Scientist: An arginine sits between an aspartate and a proline on a loop of our target, an arginine transporter from Alphaproteobacteria. The binder is a nanobody of 120 residues.

The target sequence is: MKTFAFAAALAVFSVPVIEAHAGPIESACLRSDRPGASRGLCGCIQNAADLTLTRGDQKQAARFFRDPHEAQEVRQSDRRRDAAFWERYRRFGATAEAFCS

The starting nanobody is: EVQLVESGGGVVQPGGSLRLSCAASGFTFSSYGMSWVRQAPGKGPEWVSSIVGRRGTTLYADSVKGRFTISRDNSKNTLYLQMNSLRPEDTALYYCAKERVSLYGLFGYSSQGTLVTVSS

Co-folded model of the target and the binder:
């Protein structure tokens, strides 16, 4: 594992496979109109999402990059399912802020 | 430290107008989405409007669409809310909020607010 960190990471990073395996948050972030969107930042945000959100959660969160109004609707929703998702999404945001800022 | 300072609130008659300002410091203002949120007496916080993205995409709650206009001046680190055709139900404490790490709907900091009272 340590051996892969130095040499393998550079080689893997230059392979087109990275584009094919970009997670939903990273892909949405890179296509967004957000200031500061970059491979480094968007990749870091994806890593935070992998630690804090399920795959289904990540698909929902990625929609917010395209439809920010949906994020506000979910945040204000009284539905128990939405409230539970919002707590996970909030933890995701705090993690991303801590590690990617 | 992040600081957000609102101004422009006051007492106005129904049908009147007010322009709120939010002066921001302690962060790179142009890199973050910004929002207006209000809290009416006895009610929970209600999202009003956001301005996000490099193009400055604006979003409005249905209750204010067509009457309120959000804008920002990145050179002055200032967020604005132009409120026209004000109604008694717009009475609330209005505050601005900074978006976390370019993540829509997540606000890492908010402020004291400015009071808007709409009454005859």
């Amino acid at each position: 594992m340590k051996t892969f960190a130095f040499a393998a990471a550079l080689a893997v990073f230059s392979v087109p496979v990275i584009e094919a395996h970009a997670g939903p948050i990273e892909s949405a972030c890179l296509r967004s109109d957000r200031p500061g969107a970059s491979r480094g930042l968007c990749g870091c945000i994806q890593n935070a999402a992998d630690l804090t959100l399920t795959r289904g959660d990540q698909k929902q969160a990625a929609r917010f990059f395209r439809d920010p109004h949906e994020a506000q609707e979910v945040r204000q929703s009284d539905r128990r399912r939405d409230a539970a998702f919002w707590e996970r999404y909030r933890r995701f945001g705090a993690t991303a802020e801590a590690f990617c800022s | 430290e992040v600081q957000l300072v609102e101004s422009g609130g006051g007492v106005v008659q129904p049908g009147g107008s007010l322009r709120l300002s939010c002066a921001a410091s302690g962060f790179t203002f142009s890199s973050y989405g910004m929002s207006w949120v209000r809290q009416a007496p006895g009610k929970g916080p209600e999202w009003v409007s956001s301005i996000v993205g490099r193009r400055g995409t604006t979003l409005y709650a249905d209750s204010v669409k067509g009457r309120f206009t959000i804008s920002r001046d990145n050179s002055k680190n200032t967020l604005y809310l132009q409120m026209n055709s004000l109604r008694p139900e717009d009475t609330a404490l209005y505050y601005c909020a900074k978006e976390r790490v370019s993540l829509y709907g997540l606000f890492g900091y908010s402020s004291q607010g400015t009071l808007v009272t709409v009454s005859s």

Colleague: Every verdict on binding comes from a predicted interface, so outcomes and structures alike are computed rather than measured. Numbering runs sequentially along each chain, without an antibody scheme. Replacements are always in the binder, and each design is compared with its parent, the best design so far.

Scientist: Would S31M in CDR1, together with V101L in CDR3, strengthen the binder's grip?

Colleague: Yes, predicted binding strengthens, and this design becomes the parent. The start has no reliable placement on the target. Now M31 rests on target P35, while L101 lies against target A96 and E97 and hydrogen-bonds through its backbone to target R34. Longer nonpolar side chains may help seat both loops, though neither replacement can take the credit alone.

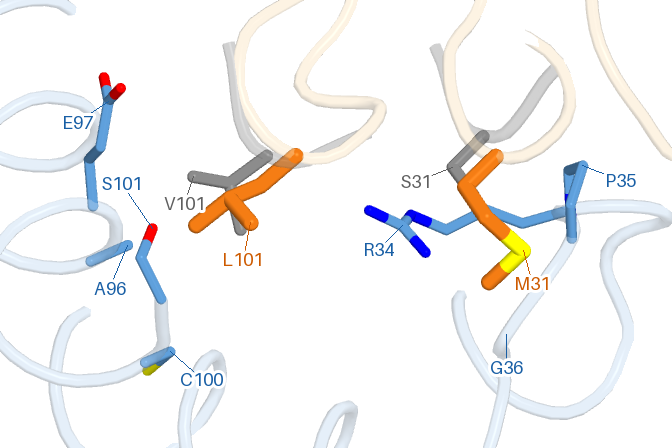
S31M and V101L near target R34, P35, A96 and E97, with old side chains gray, new ones orange and target residues blue. Here and below, any dashes link polar atoms that lie close in one sampled model; only those that persist from model to model count as bonds in the text.

Scientist: True or false: the design with S102R and Y104F would outperform the parent.

Colleague: False, it is predicted to underperform badly. In the parent, S102 touches target R34, and Y104 meets target F64, F65 and P68, with a backbone hydrogen bond to target Y89. The variant cannot be placed with confidence. An arginine beside target R34 could be repelled, but the tyrosine's hydroxyl disappears in the same step.

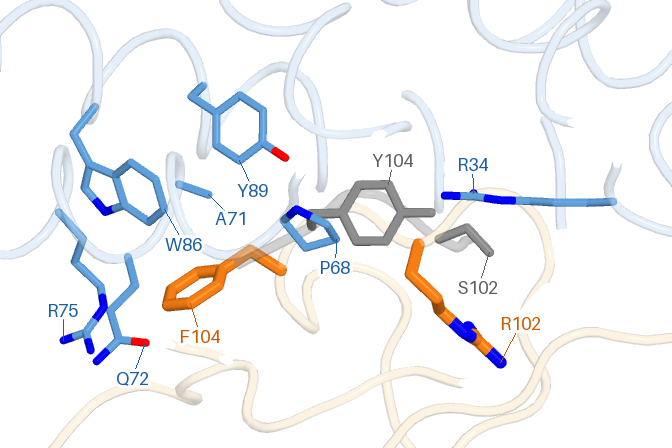
S102R and Y104F with target R34, P68, W86 and Y89.

Scientist: Is the design with L101D and L106D a stronger binder than the parent?

Colleague: No, it is modelled as far weaker, with no dependable pose. The parent's L101 contacts target A96 and E97, and L106 lies against target W86, Y89 and R90. Two short, charged side chains probably suit those helical surfaces poorly, especially near the acidic E97.

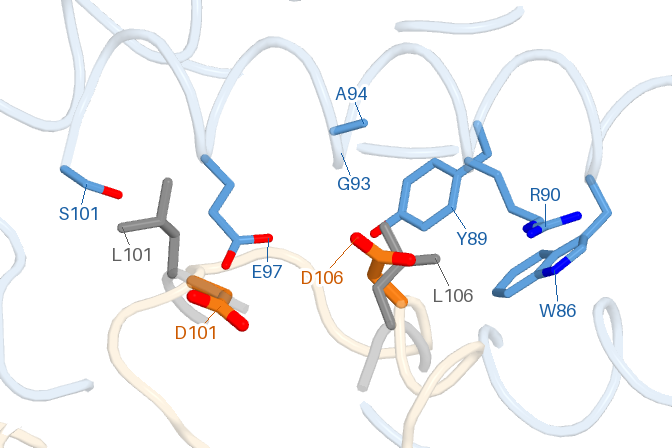
L101D and L106D with target W86, Y89, R90 and E97.

Scientist: How would G105R change the binder's engagement with the target?

Colleague: It greatly weakens predicted engagement. Binder G105 only grazes target A71, Q72, R75 and W86, and with arginine no convincing pose emerges. There may be little room for a side chain, or CDR3 may need a backbone shape that glycine adopts easily.

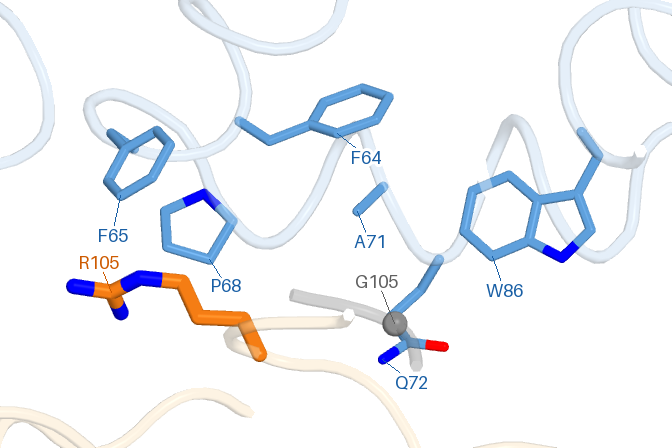
G105R laid onto the parent's pose, near target F64, F65, A71, Q72 and W86.

Scientist: How does R100N with L103H stack up against the parent?

Colleague: Behind it in predicted binding. R100 has a salt bridge to target E97, whereas N100 simply touches target G93 and E97. L103 leans on target F92, while H103 instead meets target F64, F65 and Y89 and hydrogen-bonds to the target backbone. Binder K98 gains a bridge to E97, but binder Y60 loses its backbone bond to target H69. The new polar contacts apparently fail to compensate, and either replacement could be responsible.

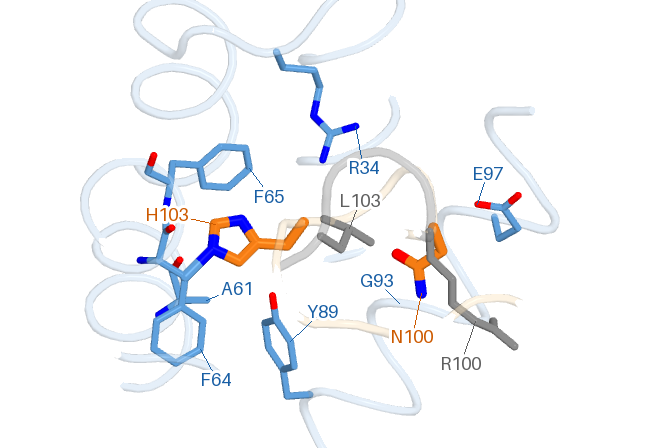
R100N and L103H with target F64, F65, Y89, G93 and E97.

Scientist: Would L59W, just past CDR2, tighten the grip?

Colleague: No, the computed grip weakens. L59 touches target P68, and tryptophan extends that contact to D67 and H69. However, the backbone hydrogen bonds from binder Y60 to target H69 and binder L101 to target R34 disappear. The bulky ring may nudge the binder out of position.

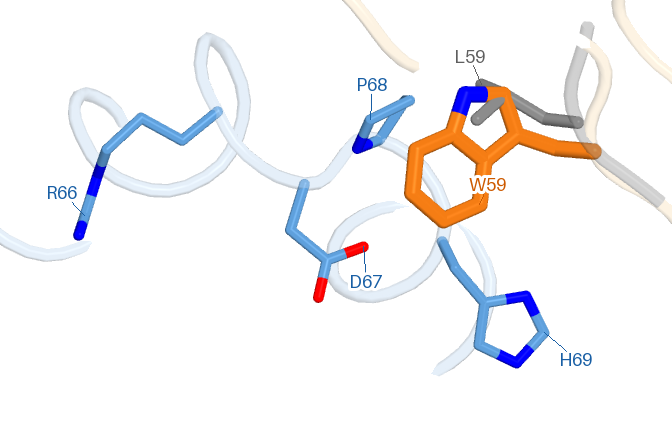
L59W beside target D67, P68 and H69.

Scientist: True or false: R55N in CDR2 would bind better than the parent.

Colleague: False, it is expected to bind worse. R55 lies against target D33, holding it with a salt bridge and a backbone hydrogen bond. With asparagine the pose becomes uncertain, which suggests that this acidic spot prefers a long, positive partner.

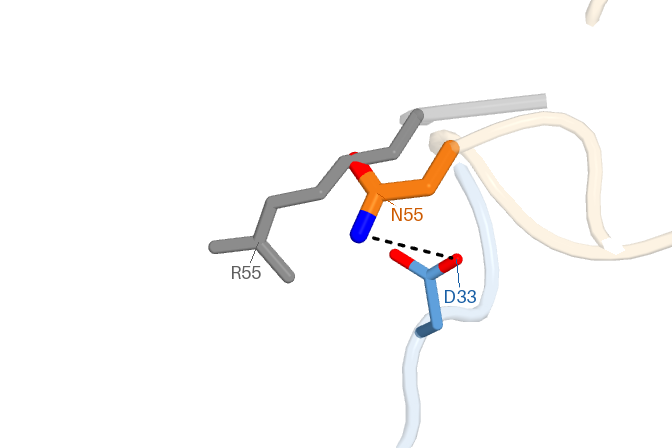
R55N beside target D33.

Scientist: Is the design with S30W and L106W stronger than the parent?

Colleague: No, weaker in the prediction. W30 settles on target P35, which S30 only brushes, but binder M31 loses its own contact there. W106 touches target R75 in place of leucine's partners W86, Y89 and R90. Leaving that largely aromatic patch is a plausible cost, although the two replacements are not separated.

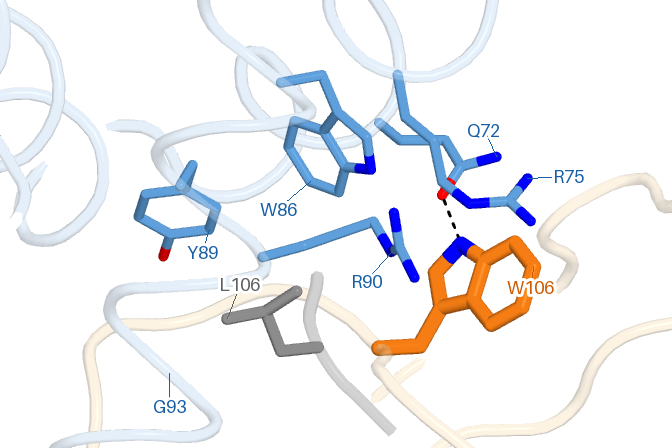
L106W among target R75, W86, Y89 and R90.

Scientist: What would G105N do to engagement?

Colleague: Modelled engagement falls sharply. Glycine's light contact with target A71, Q72, R75 and W86 gives way to an unreliable pose. Asparagine is neutral and fairly small, so arginine's charge and length are unlikely to be the whole problem at this position.

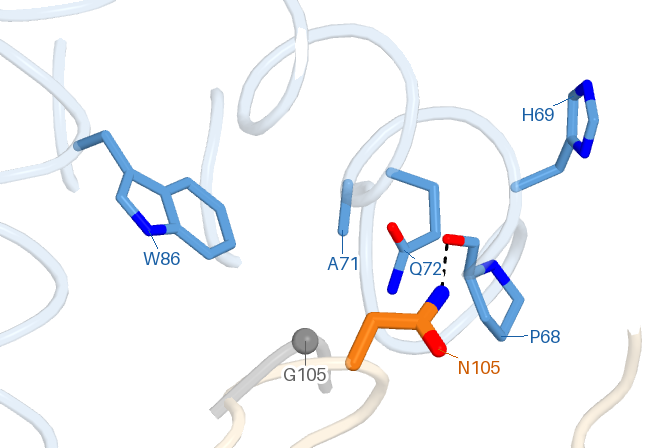
G105N near target P68, A71, Q72 and W86.

Scientist: Where does M31I stand against the parent?

Colleague: Behind it on computed binding. Methionine and isoleucine both rest on target P35, so the contacts do not explain the difference.

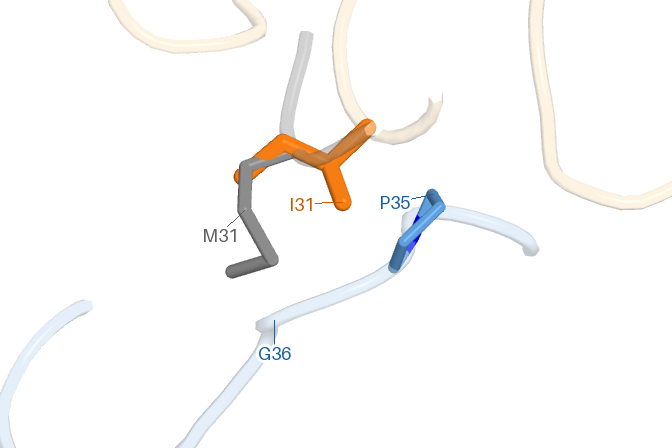
M31I beside target P35 and G36.

Scientist: Would Y104P strengthen the binder's hold?

Colleague: Yes, predicted binding strengthens greatly, and this design is the new parent. Proline keeps the contacts with target F64 and F65 and the backbone bond to target Y89, while trading target P68 for R34. Binder E99 gains a salt bridge to R34 as binder L101 loses its backbone bond to it. Proline's compact ring restricts the backbone and may hold CDR3 in a shape that suits this site.

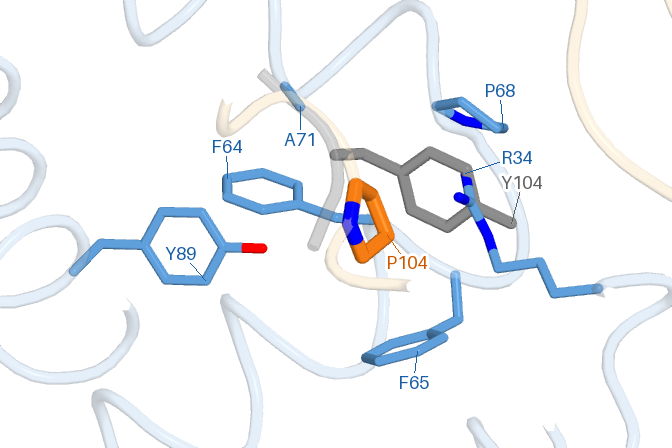
Y104P among target R34, F64, F65, P68 and Y89.

Scientist: True or false: R54H would outperform this parent.

Colleague: False, it underperforms in the prediction. Histidine keeps the backbone hydrogen bonds with target D33 and still touches D33 and P35. It loses arginine's contact with target R34, including a hydrogen bond to that residue's backbone. Its shorter reach or mostly neutral character may be the reason.

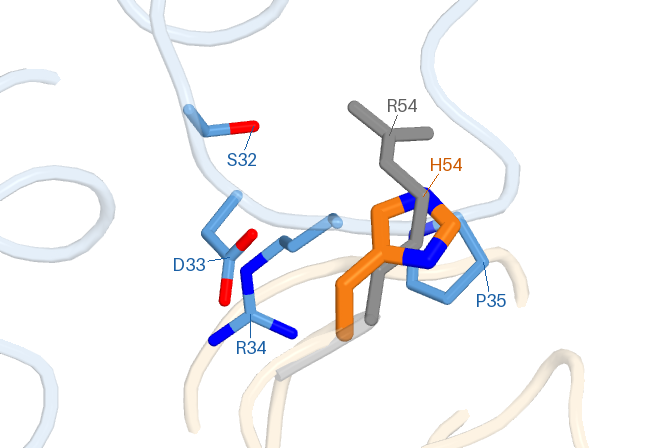
R54H along target D33, R34 and P35.

Scientist: Is the R100L design a stronger binder than the parent?

Colleague: Yes, it is modelled as stronger and is carried forward as the parent. R100 touches target A94 and forms a salt bridge with target E97. Leucine gives up the bridge and lies against target G93 and E97, while binder L101 loses contact with E97. A nonpolar side chain may fit better over the helix surface that glycine leaves open, and exposed salt bridges often contribute little because water competes for the charges.

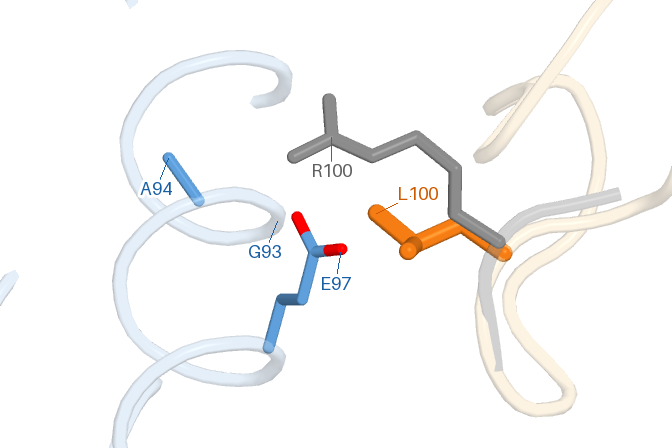
R100L against target G93, A94 and E97.

Scientist: How would S30D with L101D change engagement?

Colleague: It is predicted to weaken engagement severely. Binder position 30 just skims target P35 either way. In this parent, L101 nestles against target L41, I45 and A96. Aspartate exchanges those nonpolar contacts for hydrogen bonds to target R34 and S101, and brings its negative charge close to target E97. That makes L101D the likelier cause, though it is not tested alone.

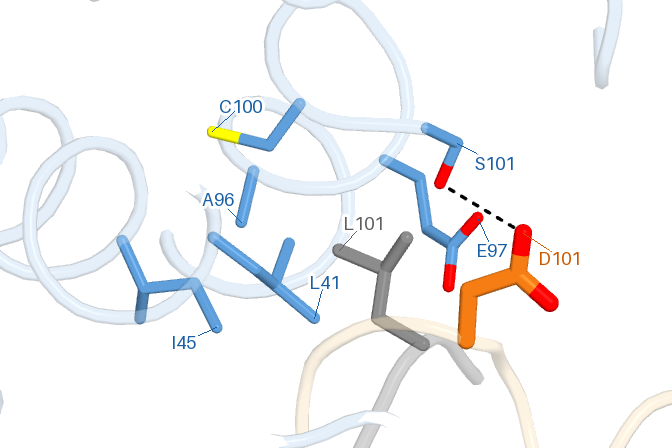
L101D near target L41, I45, A96, E97 and S101.

Scientist: How does V52Q in CDR2 compare with the parent?

Colleague: Far behind it in expected binding. Valine hardly reaches target R34, whereas glutamine hydrogen-bonds to it and touches target P68. Yet binder R54 loses packing and a backbone hydrogen bond with target D33, and binder M31 leaves target P35. The longer side chain seems to gain its contacts at the expense of the existing hold on this loop.

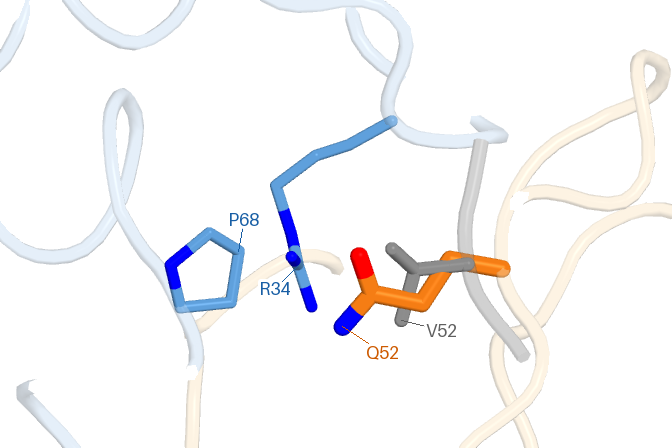
V52Q with target R34 and P68.

Scientist: Would S102P improve the grip?

Colleague: No, the modelled grip weakens. Proline keeps serine's contact with target R34 and adds target L41 and I45, but binder L100 comes away from target G93 and E97. Stiffening CDR3 here may pull that nearby leucine off its helix.

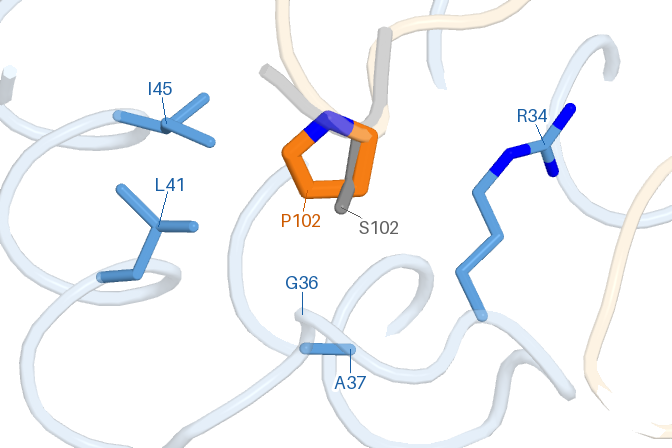
S102P near target R34, L41 and I45.

Scientist: True or false: V52T would beat the parent on binding.

Colleague: False, it is computed to fall far short. Valine's faint contact with target R34 gives way to no consistent contact, and binder R54 loses its backbone hydrogen bonds and packing with target D33. Threonine is about valine's size but polar. Since glutamine also disturbs R54, valine probably supports the shape of CDR2.

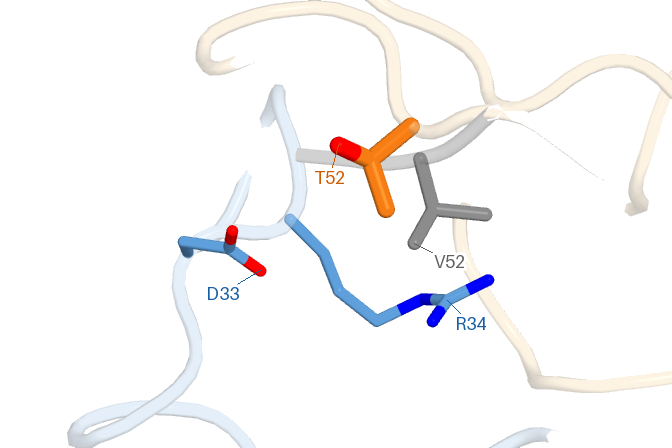
V52T near target D33 and R34.

Scientist: Does R55G make a stronger binder than the parent?

Colleague: No, a much weaker one by prediction. R55 touches target D33 and bonds to it through the backbone, while glycine makes no lasting contact. Binder R54 also loses its backbone bonds to D33, and binder Y60 its bond to target H69. Removing the side chain and adding flexibility may loosen this whole stretch.

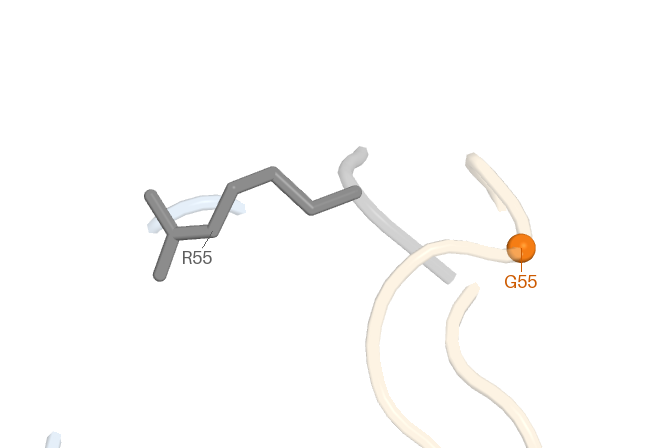
R55G, with the parent laid onto the new pose and no target residue near enough to draw.

Scientist: How would R54K with G105Y affect engagement?

Colleague: Predicted engagement drops steeply. Lysine retains the backbone bonds to target D33 but lacks the salt bridge that R54 makes in this parent. Where glycine makes only glancing contact, Y105 presses on target P68, A71, Q72 and W86. Meanwhile binder L106 loses W86, and binder W47 loses its backbone bond to target Q76. Crowding by tyrosine would fit the other results at 105, but lysine may contribute too.

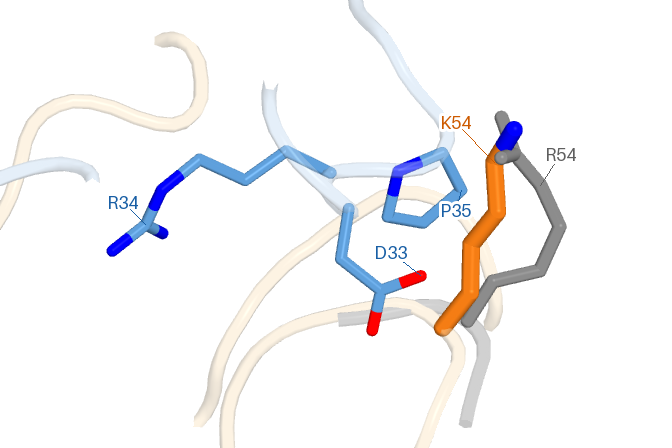
R54K along target D33, R34 and P35.

Scientist: Which design comes out best overall?

Colleague: The one carrying S31M, R100L, V101L and Y104P. It has a confidently modelled interface and is predicted to bind far better than the start.

Its sequence is: EVQLVESGGGVVQPGGSLRLSCAASGFTFSMYGMSWVRQAPGKGPEWVSSIVGRRGTTLYADSVKGRFTISRDNSKNTLYLQMNSLRPEDTALYYCAKELLSLPGLFGYSSQGTLVTVSS

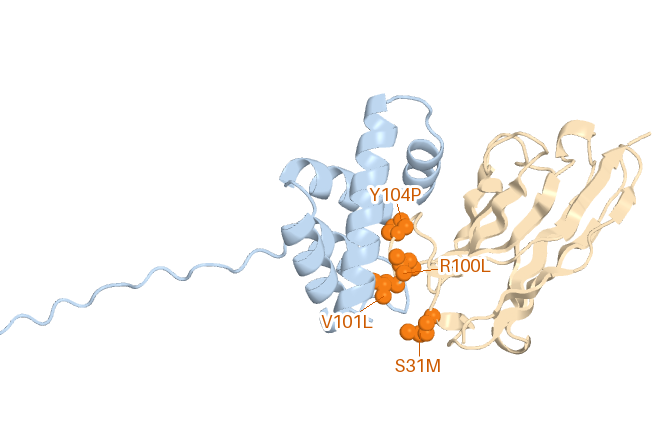
The whole final complex, with the target pale blue, the binder pale orange and side chains that differ from the start as orange spheres.

Scientist: So what does this target want from a binder?

Colleague: The predictions favor a largely nonpolar CDR3 against the target's helices: L100 on target G93 and E97, L101 on L41, I45 and A96, L103 on I45 and F92, P104 on F64 and F65, and L106 on W86, Y89 and R90. Binder W47, L59, Y60 and F107 extend the interface along the target stretch from P68 to Q76.

At the target's loop, they favor complementary charges and backbone hydrogen bonds. Binder arginines 54 and 55 hold target D33, and binder E99 pairs with target R34. Beside them, the small S102 touches R34 and M31 covers target P35.

They also favor keeping binder V52 and G105, however little those touch the target. On this evidence, the things to avoid are polar residues at 52, a side chain at 105, shorter substitutes for the two arginines, isoleucine at 31, tryptophan at 59 and proline at 102. Aspartate at 101 or 106, histidine at 103 and tryptophan at 106 also look unfavorable, though each appears only alongside another replacement. Extra contacts at one position often come with weaker predicted binding when established contacts elsewhere are lost.